A tyrosine on a helix, with glycine-containing loops beside it, was the landmark of this site on an OmpA-like domain-containing protein from Cytophagales. The binder was a helical minibinder of 63 residues. Every structure and outcome described here was computed, and none came from a binding experiment.

Target sequence: MKSLLVAILIFACLPTNAQGVGEPSYIRSVFFRGGSSYVSSQDSKQLLAFLDSIPSVHNFMITVHSHTDDVGGSEYNEVLSEARSQSVIKILLENKDIKKESIEIKDFGLFNPTYDNSTNYGRRMNRRVDIIFWLTI

Starting binder: DEDDDDEDKEEDARQTLKMLAKAREMGFSSEEAKEIVRLFMMNSDGNLDFPAFIQFAKALKAQ

This is the structural model for those sequences.
């Protein structure tokens, strides 16, 4: 089953494939170096190209989910995660079909797993912002 | 050292905590201090220079 919204009826009427409410349509991640909130010019261009590939992007609610590893303490990571989210939002708003009112910052989402901070790999994966697109219409 | 990014992040954390403390000493509230440091962090392209932050914060205080 690909969606929890119609777990019982998915097998028969296929409404899940046509139904976007409560299920993400697109997910994109942006990764960061350690203490950085900087998004490189190349990563910015790739994100903008991804946005251009989304049909009718103005019909989506967008949630921005920041993660951090456990290096540096909670106060620092609160500031860093907000800076990362705002850096990503700044790029999203370069697309004129996306409005600020359609973007919401969230701490975590069901589709945004937190990795194991005790490993170097897990900490690198946690240095990210996830952008999730939810069809509202 | 297993990961240079961890060392860089720990140094950035130390600088950030100094900036937060300095902003509070200058009379900014805790929430204002976080906002000011966030703005500086975003505008510095990842370069957290404490003397530059002091000038940034002084300019905002004078307004």
């Amino acid at each position: 089953m690909k969606s929890l919204l119609v777990a019982i009826l998915i097998f028969a009427c296929l409404p899940t494939n046509a139904q976007g409410v409560g299920e993400p349509s697109y997910i994109r991640s942006v990764f960061f170096r350690g203490g950085s909130s900087y998004v490189s010019s190349q990563d910015s261009k790739q994100l903008l190209a991804f946005l251009d590939s989304i049909p009718s992007v103005h019909n989506f609610m967008i949630t921005v989910h920041s993660h951090t590893d456990d290096v540096g303490g909670s106060e620092y990571n609160e500031v860093l995660s907000e800076a990362r989210s705002q850096s990503v939002i700044k790029i999203l708003l370069e697309n004129k079909d996306i409005k600020k009112e359609s973007i919401e910052i969230k701490d975590f989402g069901l589709f945004n797993p937190t990795y194991d901070n005790s490993t170097n790999y897990g900490r690198r994966m946690n240095r990210r912002v996830d952008i999730i697109f939810w069809l509202t219409i | 050292d297993e990961d240079d990014d961890d060392e860089d992040k720990e140094e950035d954390a130390r600088q950030t905590l100094k900036m937060l403390a300095k902003a509070r000493e200058m009379g900014f509230s805790s929430e204002e201090a976080k906002e000011i440091v966030r703005l500086f962090m975003m505008n510095s392209d990842g370069n957290l220079d404490f003397p530059a932050f002091i000038q940034f914060a002084k300019a905002l205080k004078a307004q």

That tyrosine, the target's Y76, lay against K9, A13 and T16 in the binder's first helix. The acidic start of this helix faced the target's R33, R123 and R127, while the binder's second helix ran along target residues E78 to Q86. Each variant was built on the best design so far, the incumbent, and compared with it. All swaps were in the binder.

D8Q/R38M was predicted to be advantageous and became the incumbent. In the first helix, D8 had formed a salt bridge with the target's R33, whereas glutamine made no lasting contact. In the second, methionine lay against the target's E82, A83 and Q86, just as arginine had. The binder's E2 also took over from D5 and D6 in pairing with the target's R127. An uncharged chain may have suited the surface around A83 better, though this variant alone could not separate the two swaps.

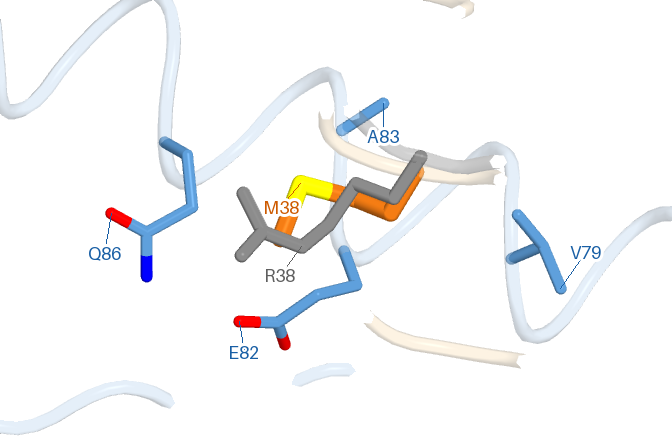
R38M beside target residues V79, E82, A83 and Q86, with the old side chain in gray, the new one in orange and the target's residues in blue. Throughout, dashed lines are the polar contacts of just the one model drawn; the text follows the consensus of the predictions, so the two can differ.

A13L was predicted to be severely damaging and was dropped. The alanine, in the first helix, had rested against the target's G72 and Y76, and with leucine the binder could not be placed reliably. The likely reason was crowding, since a helix lying close to a glycine and an aromatic ring may leave room for little more than a methyl group.

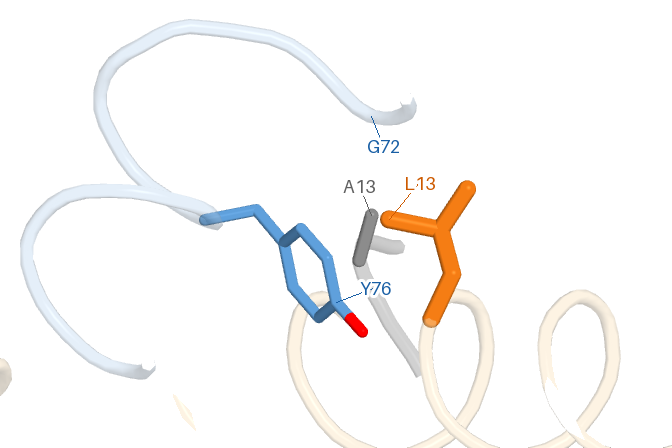
A13L with the target's G72 and Y76.

The prediction for E10L/L17F was damaging, so the incumbent stayed. Both first-helix positions kept their target partners, V71 for position 10 and E75 for position 17. Leucine beside valine looked chemically reasonable, and an aromatic ring beside glutamate less so, but the contacts did not explain the loss or assign it to either swap.

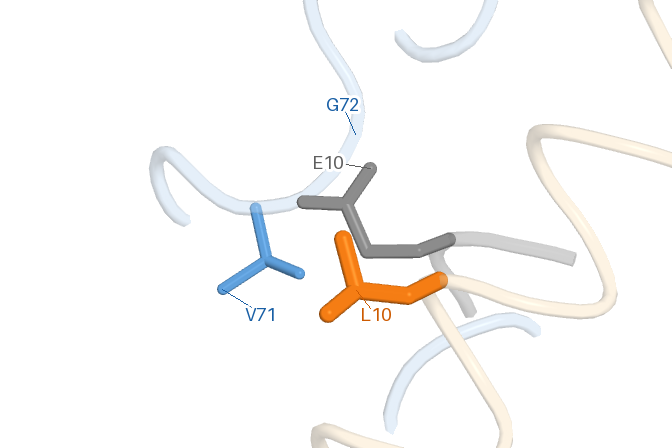
E10L with the target's V71 and G72.

K9F/L20V/M41Q came out as severely damaging in the prediction and was discarded. K9 had formed a salt bridge with the target's D69 and hydrogen bonds to its N77 and the backbone of V71. The binder's L20 had touched the target's E75, and M41, in the second helix, had lain against the target's Y76 and L80. No dependable model of the new complex emerged. A rigid ring may have fitted poorly between the target's loops, and the other swaps reduced nonpolar surface, but their shares of the harm were unknown.

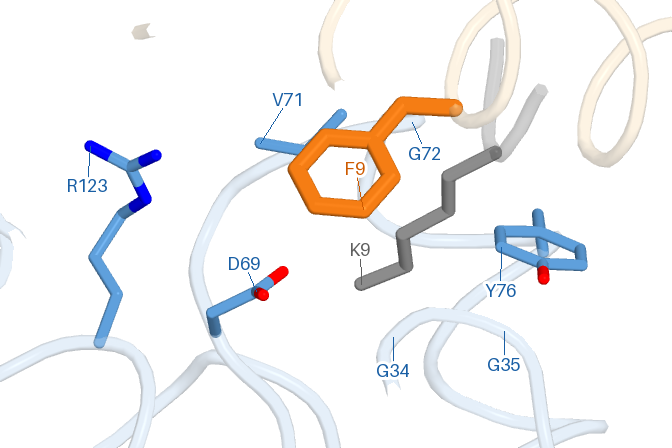
K9F, laid onto the earlier design's pose, among target residues including G35, D69, V71 and Y76.

D12R, too, was predicted to be severely damaging and was not kept. The first-helix aspartate had touched the target's Y76. Arginine retained that contact and reached the target's G35, while the binder's E2 lost its salt bridge to the target's R127. A long, positive side chain may have been awkward so close to the loop, disturbing how the helix sat despite the added contact.

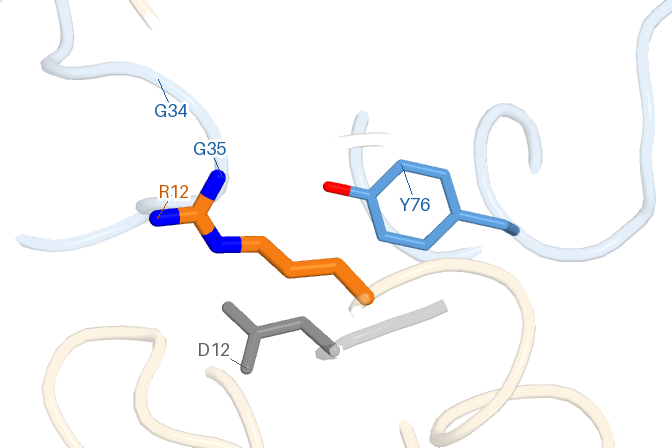
D12R with the target's G34, G35 and Y76.

D12N/M42V/G46D was predicted to be advantageous, and all three swaps were carried forward. N12 stayed against the target's Y76 and added a hydrogen bond to the backbone of its G35. In the second helix, V42 kept the target's A83 but gave up methionine's reach to Q86 and S87. The binder's loop residue G46 had had no regular partner, whereas aspartate hydrogen-bonded to the target's S36 and S37 and to the backbone of S37 and Y38. Hydroxyls and backbone amides are natural partners for a carboxylate, so the new polar contacts plausibly helped, although no swap was isolated here.

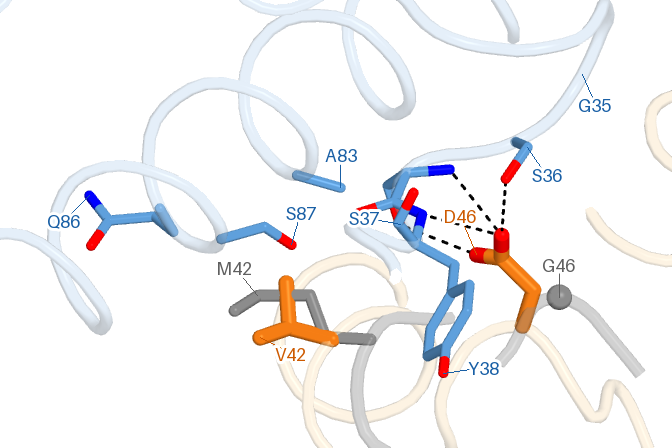
M42V and G46D with target residues G35 to Y38, A83, Q86 and S87.

Swapping that aspartate for glutamine, D46Q, was damaging by prediction, and D46 stayed. Glutamine merely leaned on the target's Y38, and the hydrogen bonds to that loop disappeared. This suggested that the loop needed aspartate's short reach, its charge or both, and that polarity alone was insufficient.

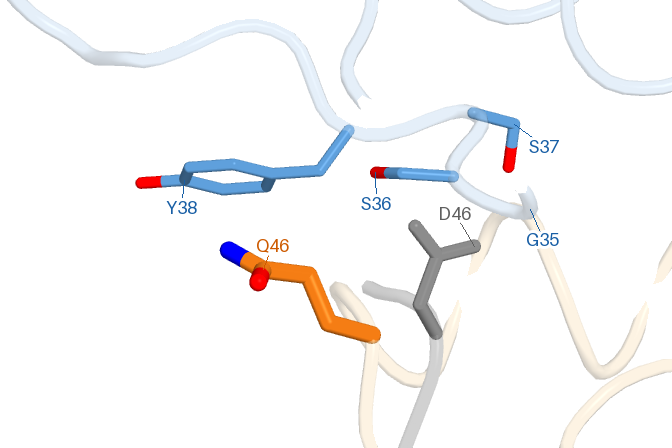
D46Q with the target's G35, S36, S37 and Y38.

D3E was predicted to be tolerated, with no real change, and was not adopted. Neither acid at this position near the start of the first helix held a contact with the target, so the extra methylene presumably had little to act on.

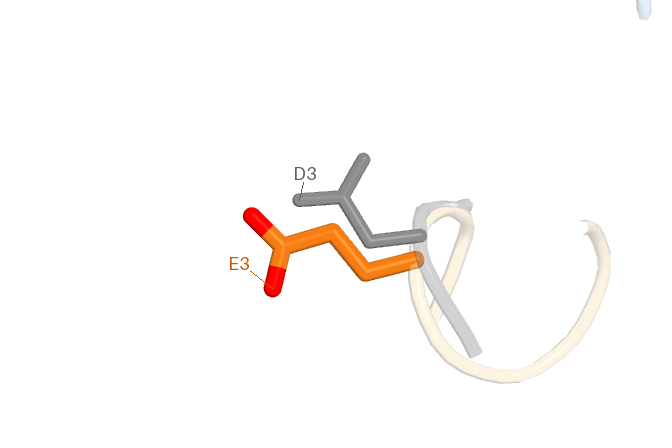
D3E, with no target residue near enough to be drawn.

A damaging effect was predicted for R24H, leaving the incumbent in place. Arginine, late in the first helix, had formed a salt bridge with the target's E75, and the shorter, mostly neutral histidine made a hydrogen bond instead. The binder's S30 gained a hydrogen bond to E75 as well, but its D5 and K9 lost contact with the target's R33 and V71, respectively. Neutral partners apparently did not make up for the charge pair.

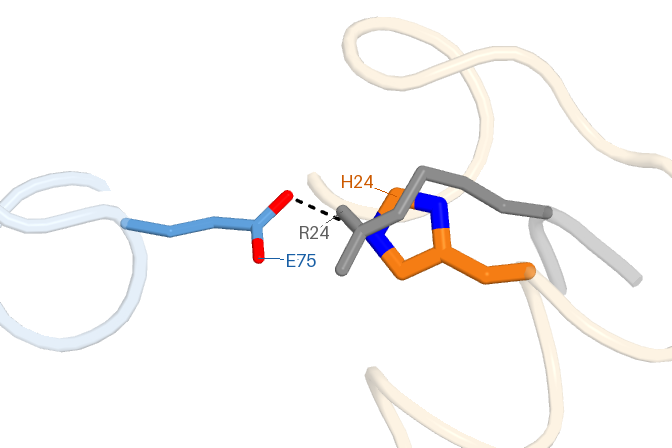
R24H with the target's E75.

K9S was predicted to be advantageous and joined the incumbent. Lysine had been well connected to the target, with a salt bridge to D69, hydrogen bonds to N77 and the backbone of D69 and V71, and contacts with G34, G35 and Y76. Serine only touched V71 and hydrogen-bonded to the backbone of G35. However, the binder's D5 gained a hydrogen bond to the target's G34 backbone and settled against its R127. The small side chain may have let the helix seat better while avoiding the cost of stripping water from a lysine.

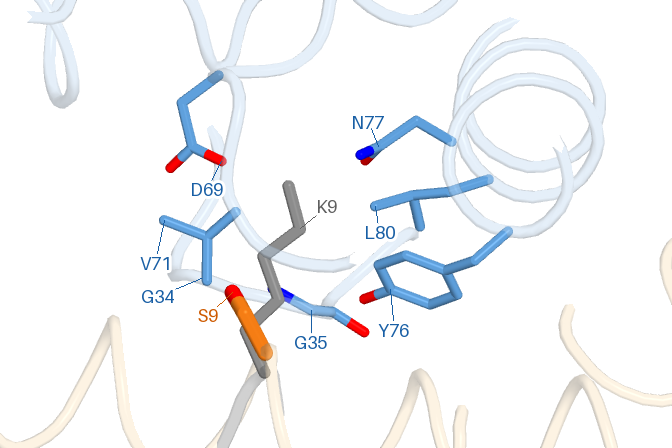
K9S among target residues including G34, G35, D69, V71, Y76 and N77.

The charge reversal D46K was predicted to be damaging and was set aside. The binder's loop again lost its hydrogen bonds to the target's S36, S37 and Y38, and lysine lay against the target's R33, bringing two positive charges together. Repulsion may have contributed, but the missing hydrogen bonds were what this swap shared with D46Q.

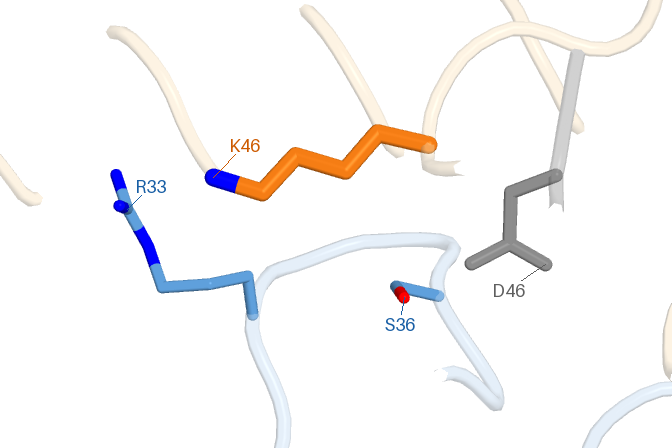
D46K with the target's R33 and S36, the old binder laid onto the new pose.

D6A/A13Q, also damaging in the prediction, went no further. In the first helix, D6 had paired with the target's R123 while sitting near its like-charged D69, and alanine did neither. Q13 kept the target's Y76 but lost G72, and the binder's S9 came away from the target's G35 and V71. This fitted the crowding inferred from A13L, although the lost salt bridge could also have been responsible.

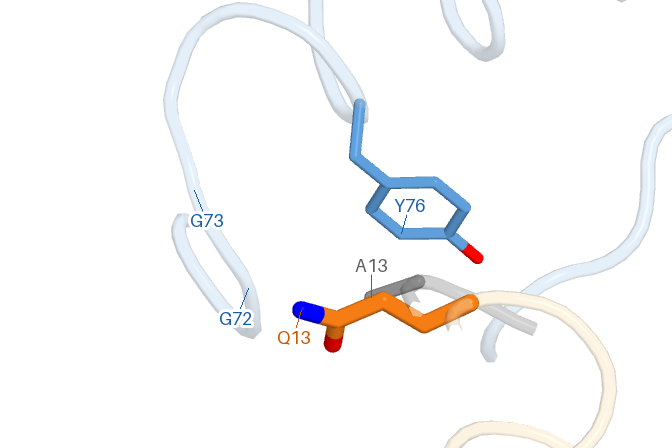
A13Q with the target's G72, G73 and Y76.

E2D/T16V made little predicted difference: it was tolerated but did not replace the incumbent. The shorter acid at position 2 stayed on the target's N120, added a hydrogen bond to it and moved its salt bridge from R127 to R124. Valine, similar in shape to threonine, still lay on the target's Y76 and V79. Both first-helix swaps seemed to preserve the chemistry that mattered.

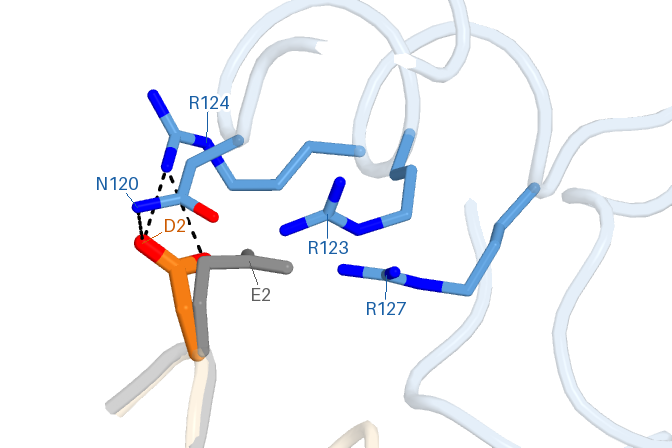
E2D with the target's N120, R123, R124 and R127.

L39M was predicted to be tolerated and essentially neutral, so leucine stayed. Although position 39 adjoined an interface residue in the second helix, neither side chain there engaged the target consistently.

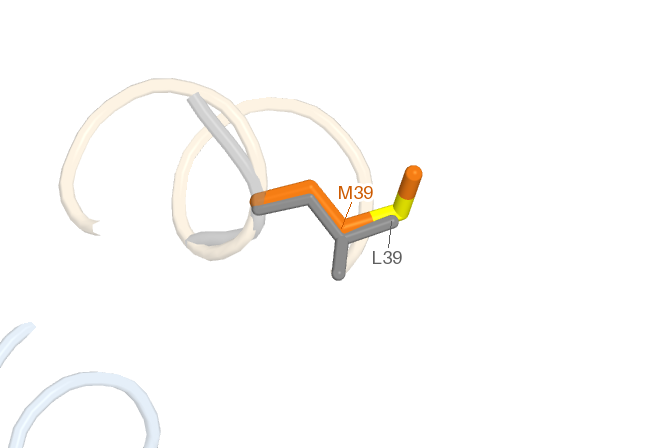
L39M, with no target residue within drawing range.

The reversion M38R was predicted to be damaging, and methionine was retained. Arginine covered the same target residues, E82, A83 and Q86, and even added a salt bridge to E82, while the binder's T16 lost touch with the target's V79. Made alone, this swap supported a benefit from methionine itself. An exposed salt bridge may have returned too little to pay for placing a charged group near the nonpolar A83.

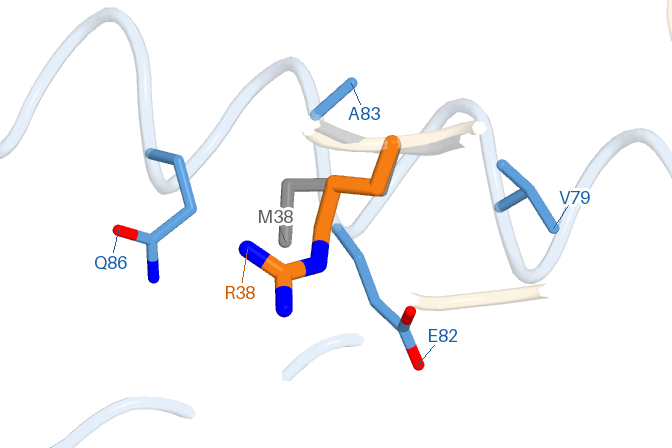
M38R with the target's V79, E82, A83 and Q86.

L39M/Q55R was tolerated, with no appreciable predicted change, and neither swap was kept. Position 39 in the second helix and position 55 in the third lacked persistent target contacts both before and after, which probably explained why even an added charge mattered so little.

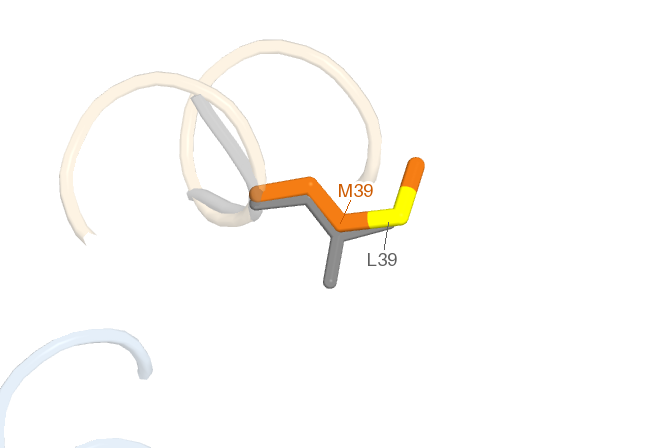
L39M in the L39M/Q55R variant, with no target residue close enough to be shown.

The best design overall was the incumbent established by K9S, which carried D8Q/K9S/D12N/R38M/M42V/G46D. It was predicted to be far better than the starting binder, and its interface was modelled with confidence.

Final binder: DEDDDDEQSEENARQTLKMLAKAREMGFSSEEAKEIVMLFMVNSDDNLDFPAFIQFAKALKAQ

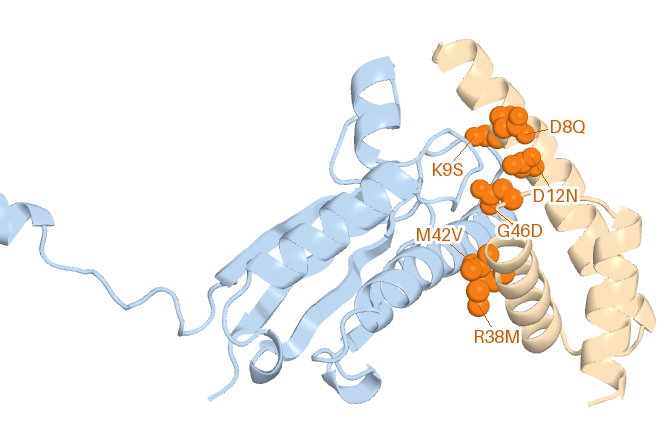
The whole final complex, with the target in pale blue, the binder in pale orange and the side chains that differ from the start as orange spheres.

The predictions favored compact side chains where the binder's first helix passed the target's Y76 and neighboring loops: serine at 9 and asparagine at 12 to hydrogen-bond with the G35 backbone, alanine at 13, and threonine or valine at 16. Around that center, they favored aspartate at binder position 46 for the target's S36 to Y38 loop and arginine at 24 for its E75, with acids retained at 2, 5 and 6 opposite the target's arginines. In the second helix, they preferred methionine at 38, which joined the binder's V37, M41 and V42 in a nonpolar face over the target's V79 and A83. They argued against bulk at 13 and possibly at 9, arginine at 12 or 38, histidine at 24, and glutamine or lysine at 46.